Engineer: Which surface does this nanobody cover on its target, a carboxypeptidase regulatory-like domain-containing protein from Halococcus? Both chains are numbered sequentially, without antibody numbering.

Target: MVLIIGHTAAADVAVSPTSKEAPVSDHPGQRSLDVEVSSDGEALDNTAVTIINDKTKDQVFSGFTDSAGQVNVTLPQGKYTVVAQGKSKQTNLNKDQTVGFELNGDERPKG

Starting binder: EVQLVESGGGLVQAGGSLRLSCVASGITIKGNAMAWYRQPPGNERDWVATIINDRTNYADSVKGRFTVSRDNAKNTLYLQMNSLEPEDTATYYCWDFRYMIWGQGTLVTVSS

A model of the two together, with the target as the first chain:
């Protein structure tokens, strides 16, 4: 989807508001958390990612990044710590979030 | 007082085998993602292997020669190292993803 640079005030009368039955698997209070891992600007697959609920300290996810360097999960709203190799970042999943890691040195898998 | 303590390192001839241990205290490792890293002399710490539940992944340089495993009853992570080469000489560290802690390391020296 490309928006015109500048303020596009014009009617983007897009089409297809009458999409047919969309999948309705909606859980109130659930949010998407996307984790992206890269090294030197390139996606880093097969990299371990762990997600910890900050309140309970439970490990709510652990897995490896896909070929695009990503892990995508759906979790209840809340605060989480995302760990990729030797780095961690906190996020507040009060809305859909993306957390990115640029690994270098001792954080990066070699091979 | 949470810690990981590696052991089992030492001097070994090329082609030999060693089994490293990483004993956790103050935490339980069951279900945690864990990894082994190594730091060759004068170099940065390199990833070696990761275990998540029953899934494992290895650096290309050690695939087929090294095996990571764990014994939850002993709260211990292992690295079985076979067909050792001089390039495997390093201080080996374990890492726990849940608690974000490193061990102190154990030195492996592989002589030709």
């Amino acid at each position: 989807m490309v928006l015109i640079i500048g303020h596009t005030a014009a009617a983007d009368v897009a089409v297809s508001p009458t999409s047919k039955e969309a999948p309705v698997s909606d859980h109130p209070g659930q949010r998407s958390l996307d984790v992206e891992v890269s090294s030197d600007g390139e996606a880093l697959d097969n990299t371990a990612v762990t997600i910890i609920n900050d309140k309970t300290k439970d490990q709510v996810f652990s897995g490896f990044t896909d070929s695009a360097g990503q892990v995508n999960v759906t979790l209840p709203q809340g605060k989480y710590t995302v760990v990729a190799q030797g780095k961690s970042k906190q996020t507040n999943l009060n809305k859909d979030q993306t957390v990115g890691f640029e690994l270098n040195g001792d954080e990066r898998p070699k091979g | 007082e949470v810690q990981l303590v590696e052991s089992g390192g030492g001097l070994v001839q090329a082609g030999g085998s060693l089994r490293l241990s990483c004993v956790a205290s103050g935490i339980t490792i069951k279900g945690n993602a864990m990894a082994w890293y190594r730091q060759p002399p004068g170099n940065e710490r390199d990833w070696v292997a990761t275990i998540i539940n029953d899934r494992t992944n290895y650096a290309d340089s050690v695939k087929g020669r090294f095996t990571v495993s764990r014994d939850n009853a002993k709260n211990t992570l292992y690295l079985q190292m076979n067909s050792l080469e001089p390039e495997d000489t390093a201080t080996y560290y374990c890492w726990d993803f849940r608690y974000m802690i490193w061990g102190q390391g154990t030195l492996v020296t592989v002589s030709s």

Analyst: It covers a strand face bearing the target's Ala48, Thr50, Phe64 and Val83, bordered by polar loops at Lys57 to Gln59 and around Gln85. Every structure and change in binding here comes from calculation, not experiment.

Engineer: What do I52Y, F97Q and M100N do together?

Analyst: They are predicted to be very harmful, leaving no reliable pose. The binder's Ile52 in CDR2 lay against target Phe64, while Phe97 and Met100 in CDR3 shared target Val83. Enlarging one greasy side chain and making two polar plausibly spoils that packing.

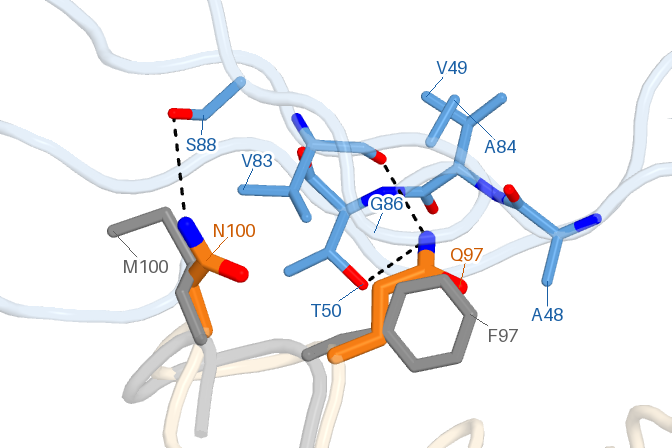
F97Q and M100N near target Ala48, Thr50 and Val83, with old side chains gray, new ones orange and target residues blue. Each close-up shows one of several predicted models, with close polar atoms joined by dashes; the text follows the consensus of the predictions, so the two can differ.

Engineer: And R55W with F97W?

Analyst: The calculation strongly disfavors them and cannot settle on a pose. The binder's Arg55 rested on target Phe64, and its Phe97 spanned target Ala48, Thr50, Val83 and Gln85. Either tryptophan may be too bulky.

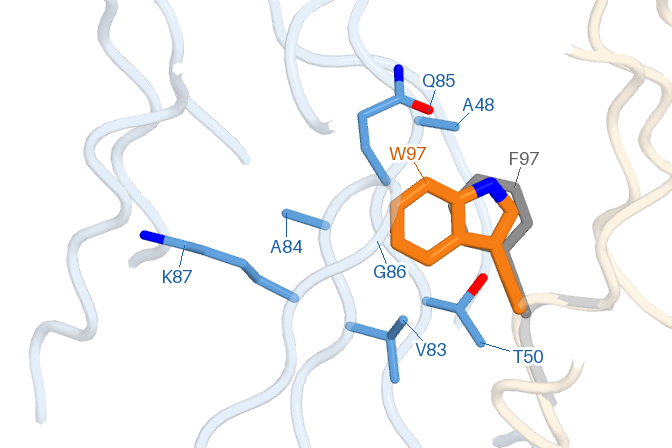
F97W overlaid on the earlier pose, near target Thr50, Val83 and Gln85.

Engineer: How about N32D and I52V?

Analyst: The modelled interface improves, making this the working design. Binder residue 32 in CDR1 still only grazes target Gln59, and the smaller valine keeps target Ser62 and Phe64 but loses Gly63. Binder Arg55 gains a hydrogen bond to target Asn46, while binder Arg98 loses its salt bridge to target Asp58. These mixed changes don't clearly explain the gain.

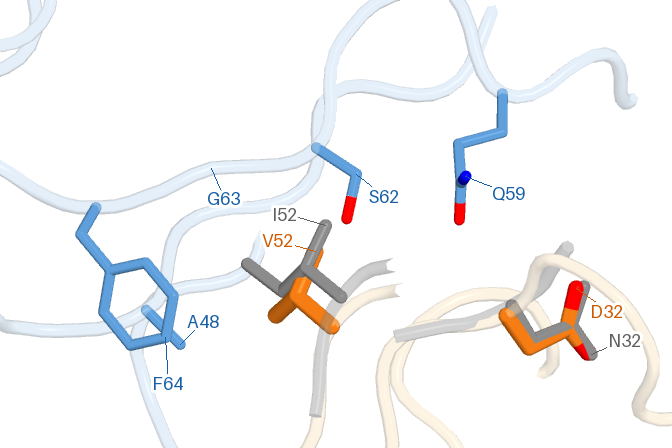
I52V and N32D beside target Gln59, Ser62 and Phe64.

Engineer: What about V52T, R55W and N57P in CDR2?

Analyst: That is a far poorer predicted binder, with no dependable pose. All three original residues touched target Phe64, and binder Arg55 and Asn57 hydrogen-bonded to target Asn46. Proline cannot replace asparagine's bond and may distort the backbone.

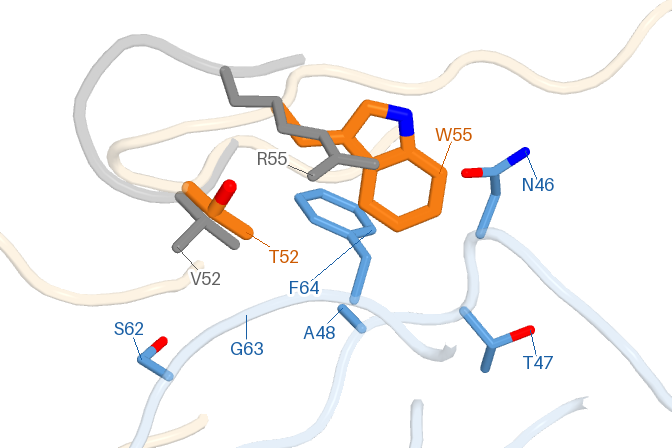
R55W and V52T overlaid on the earlier pose, near target Asn46, Ser62 and Phe64.

Engineer: And V52I, T56V and M100I?

Analyst: The modelled interface deteriorates sharply. The pose shifts, carrying binder Ile52 from the target's Ser62 and Phe64 over to Ala48, Val49, Thr50 and Val83. Binder residue 100 loses its packing, 56 still has no steady contact, and hydrogen bonds to target Gln85 disappear. Since the starting binder had Ile52, the combination may be the problem.

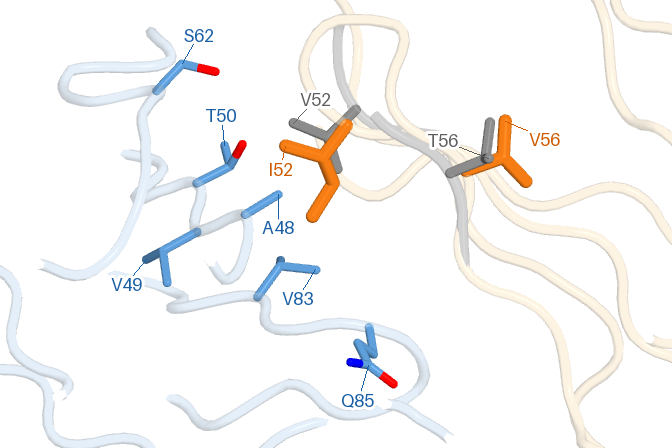
V52I and T56V near target Ala48, Thr50 and Val83, with the old binder overlaid on the new pose.

Engineer: What happens with N57D and F97I?

Analyst: They are predicted to be harmful. In a shifted pose, binder Asp57 trades the target's Asn46 and Phe64 for Thr47 and a hydrogen bond to the Ala48 backbone. Binder Ile97 keeps only target Thr50 and Val83. Binder Tyr37 and Trp95 lose their hydrogen bonds to target Gln85, perhaps without enough compensation.

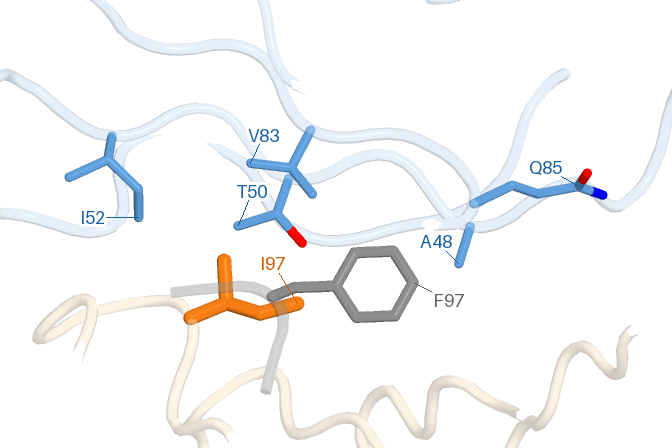
F97I among target Ala48, Thr50, Val83 and Gln85.

Engineer: And D32T, R55K and F97Y?

Analyst: This round is heavily disfavored by the calculation, and its pose is uncertain. Binder residue 32 had little contact to lose. Lysine may not reproduce arginine's hold on target Asn46 and Phe64, and tyrosine could push a hydroxyl into the packing around target Val83.

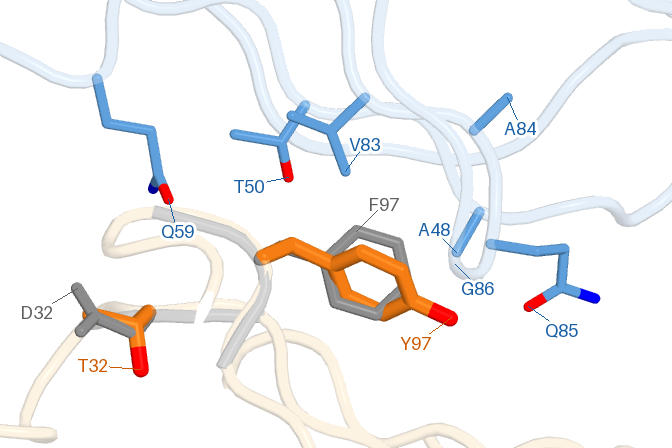
F97Y and D32T overlaid on the earlier pose, near target Thr50, Gln59 and Val83.

Engineer: How do T56V, N57E and F97I fare?

Analyst: They give a better predicted binder, which becomes the working design. The pose shifts, with binder Ile97 on target Thr50 and Val83, and binder Val56 lacking steady contact. Like aspartate earlier, binder Glu57 meets target Thr47 and the Ala48 backbone, but it also hydrogen-bonds to target Gln85, which binder Tyr37 and Trp95 release. Its extra reach may be the difference, although T56V also separates the two rounds.

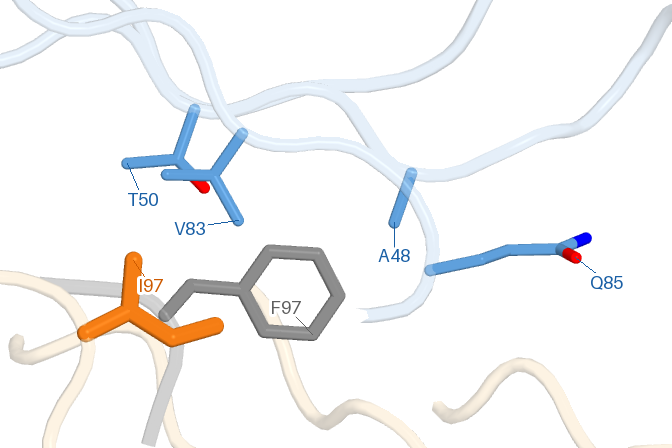
F97I beside target Thr50 and Val83.

Engineer: What follows from G31S and I97A?

Analyst: The modelled interface deteriorates badly. Binder residue 31 keeps its backbone hydrogen bond to target Gln59, but alanine at 97 no longer reaches target Val83. The pose moves and binder Glu57 loses both hydrogen bonds, so the missing bulk may have helped seat the whole binder.

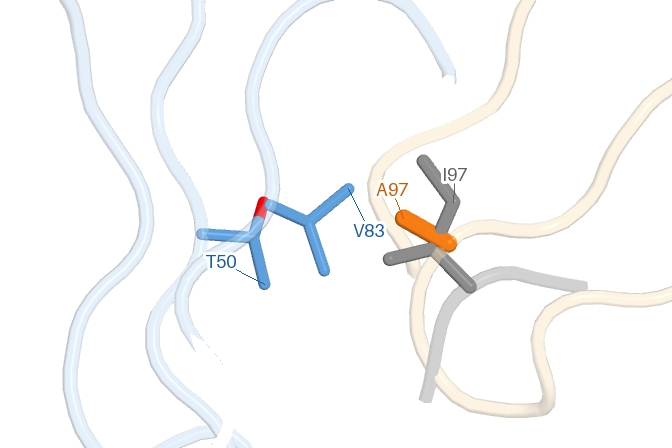
I97A beside target Thr50 and Val83.

Engineer: And E57D with R98S?

Analyst: The pair is predicted to be very harmful, and no pose is trustworthy. In the working design, binder Arg98 bonds to the target's Lys57 backbone, packs against Gln59 and again pairs with Asp58. Serine lacks that length and charge, while aspartate may fall short of target Gln85.

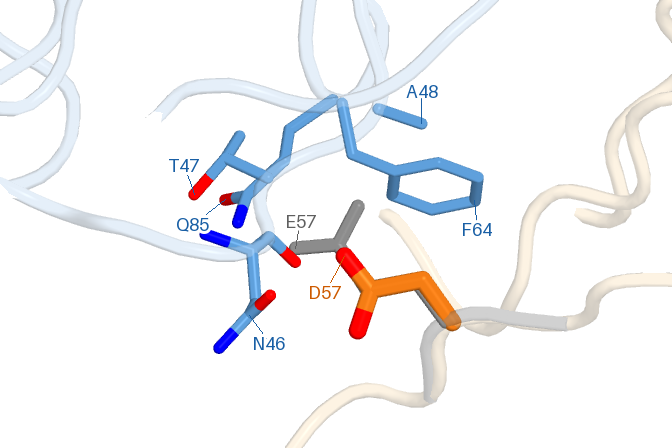
E57D overlaid on the earlier pose, near target Thr47, Ala48 and Gln85.

Engineer: What about T50Y and V52Y?

Analyst: They make a much poorer predicted binder without a clear pose. The binder's Thr50 sat against target Ala48, and its Val52 against target Ser62 and Phe64. There is probably too little room for two aromatic rings.

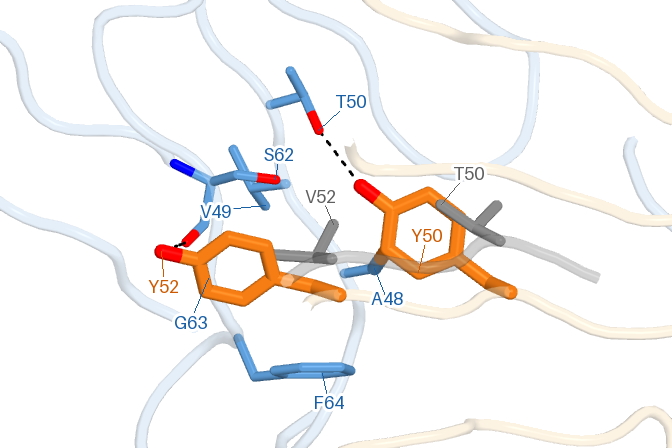
V52Y and T50Y near target Ala48, Ser62 and Phe64.

Engineer: And G31Q, E57I and W95F?

Analyst: The calculation disfavors them by a wide margin. Binder residue 31 retains its backbone bond, but Phe95 loses tryptophan's packing against target Val83 and Gly86. Binder Ile57 touches target Phe64 and cannot make glutamate's two hydrogen bonds, a plausible cost.

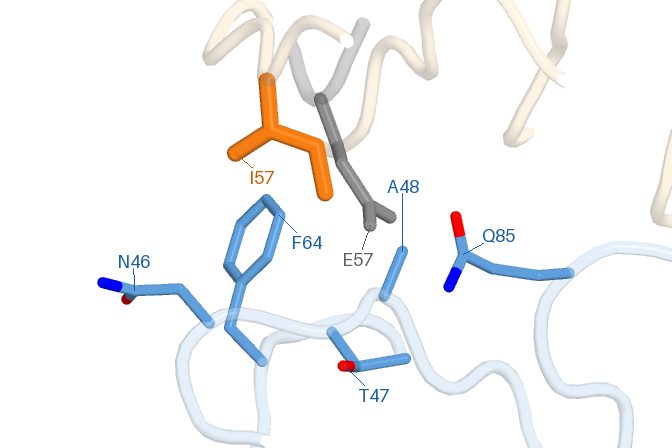
E57I near target Ala48, Phe64 and Gln85.

Engineer: How do R55Y and Y99N do?

Analyst: The modelled interface deteriorates severely, with no convincing pose. Binder Arg55 linked target Asn46 and Phe64, while binder Tyr99 in CDR3 lay against target Lys57. Losing arginine's flexible reach or the ring's cover of the lysine could be responsible.

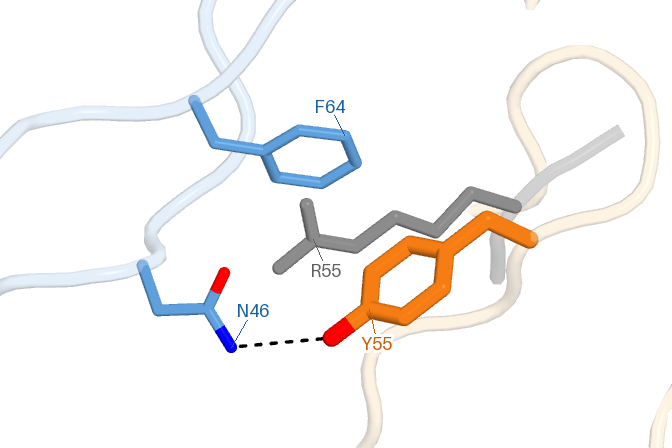
R55Y beside target Asn46 and Phe64.

Engineer: And T50L with N53A?

Analyst: They are predicted to be strongly harmful, leaving the pose unresolved. Leucine may crowd target Ala48, and alanine removes the side chain of binder Asn53, which hydrogen-bonded to the target's Ser62 backbone.

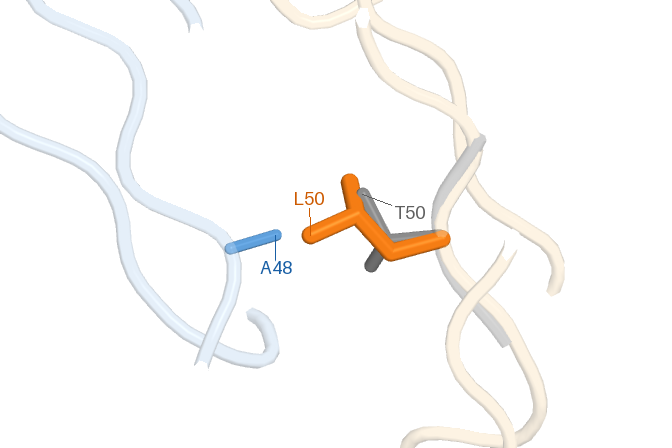
T50L overlaid on the earlier pose, beside target Ala48.

Engineer: What of V52I, R55Y and R98T?

Analyst: This is a far poorer predicted binder with no reliable placement. Isoleucine adds just one carbon near target Phe64. Removing both arginines, which held target Asn46 and Asp58, seems the likelier cause.

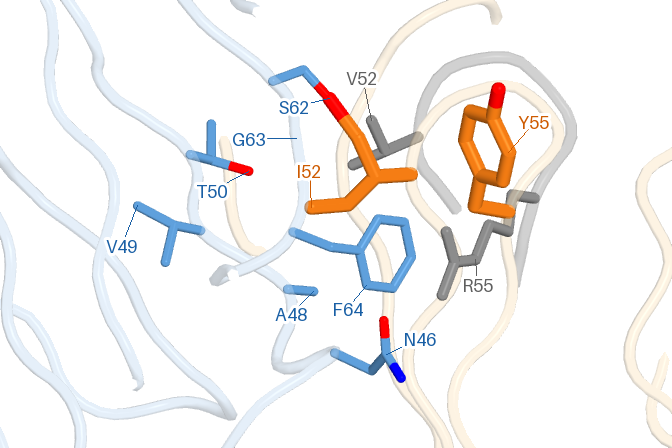
V52I and R55Y near target Asn46, Ser62 and Phe64.

Engineer: And N53P, R55T and I97V?

Analyst: The calculation strongly disfavors the set and finds no firm pose. The CDR2 swaps remove side chains that bonded to target Ser62 and Asn46, and valine offers less bulk to target Thr50 and Val83. Their effects cannot be separated.

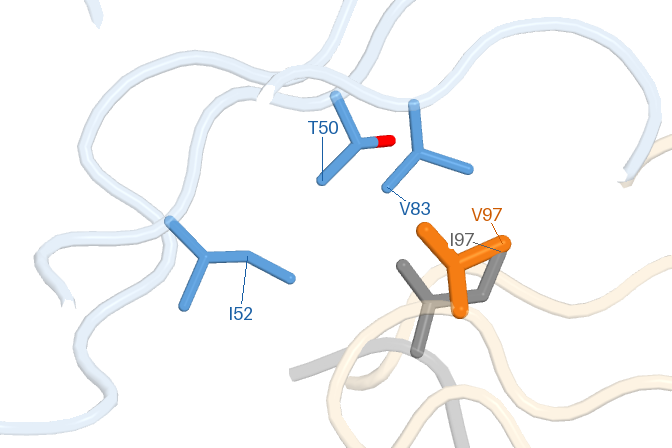
I97V near target Thr50 and Val83.

Engineer: What about D32N, E57N and R98M?

Analyst: They are predicted to be very harmful, with the pose in doubt. The first two restore starting residues, though asparagine may not reach target Gln85 as binder Glu57 did. Methionine keeps much of binder Arg98's length but cannot form its salt bridge with target Asp58.

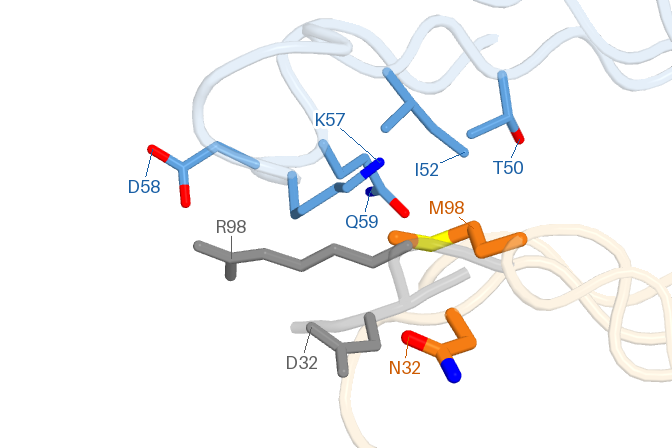
R98M and D32N near target Lys57, Asp58 and Gln59.

Engineer: And R55T, R98Y and M100Y?

Analyst: The modelled interface deteriorates greatly, and no pose stands out. Binder Met100 was only brushing target Thr81, Val83 and Ser88, so the loss of both arginines and their polar bonds is the more obvious suspect.

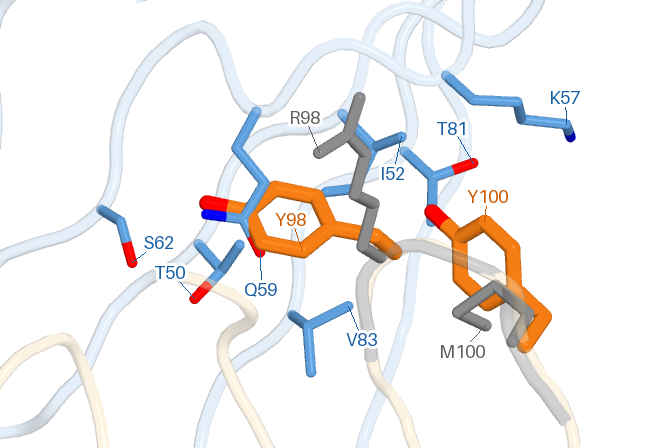
R98Y and M100Y overlaid on the earlier pose, near target Lys57, Gln59 and Val83.

Engineer: How do V52I and W95Q fare?

Analyst: They are predicted to be helpful and enter the working design. Binder Ile52 keeps target Ser62 and Phe64 and adds Ala48 and Gly63. Binder Gln95 gives up tryptophan's packing against target Val83 and Gly86, while framework Trp47 now meets that glycine. Fuller packing at 52 may explain the gain, though neither swap appears alone.

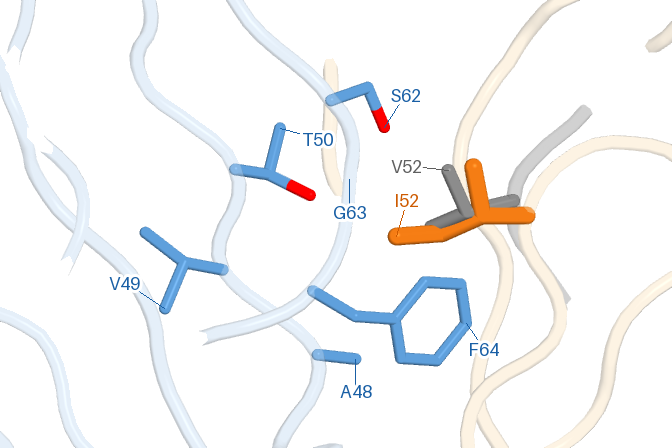
V52I among target Ala48, Ser62, Gly63 and Phe64.

Engineer: Which design is best overall?

Analyst: That one, a far better predicted binder than the start, with a confidently modelled interface. It carries N32D, T56V, N57E, W95Q and F97I, with Ile52 restored.

Final binder: EVQLVESGGGLVQAGGSLRLSCVASGITIKGDAMAWYRQPPGNERDWVATIINDRVEYADSVKGRFTVSRDNAKNTLYLQMNSLEPEDTATYYCQDIRYMIWGQGTLVTVSS

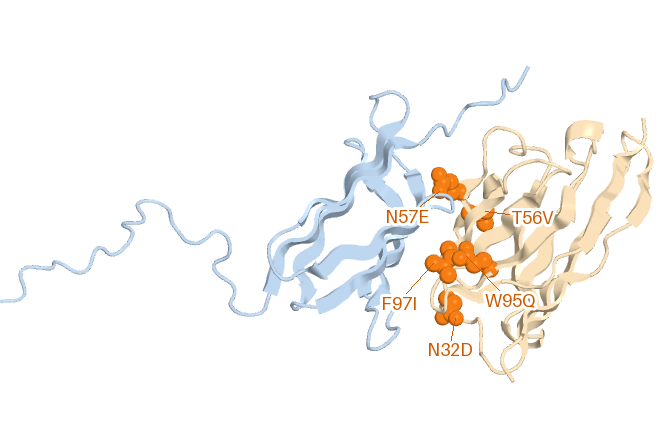
The final complex, with the target pale blue, the binder pale orange and side chains that differ from the start as orange spheres.

Engineer: What does this target want from a binder?

Analyst: The predictions favor medium-sized hydrophobic side chains on the strand face: binder Ile52 against target Ala48 and Phe64, and binder Ile97 against target Thr50 and Val83. Around them, they favor long polar side chains, with binder Arg55 reaching target Asn46, Glu57 reaching Gln85 and the Ala48 backbone, and Arg98 pairing with Asp58. The binder's backbone at 31 and 33 holds target Gln59.

They disfavor designs with larger residues at binder position 50, tyrosine at 52, very small or oversized residues at 97, or either arginine replaced. Because swaps always came in groups, these preferences are inferences, and they may depend on the pose.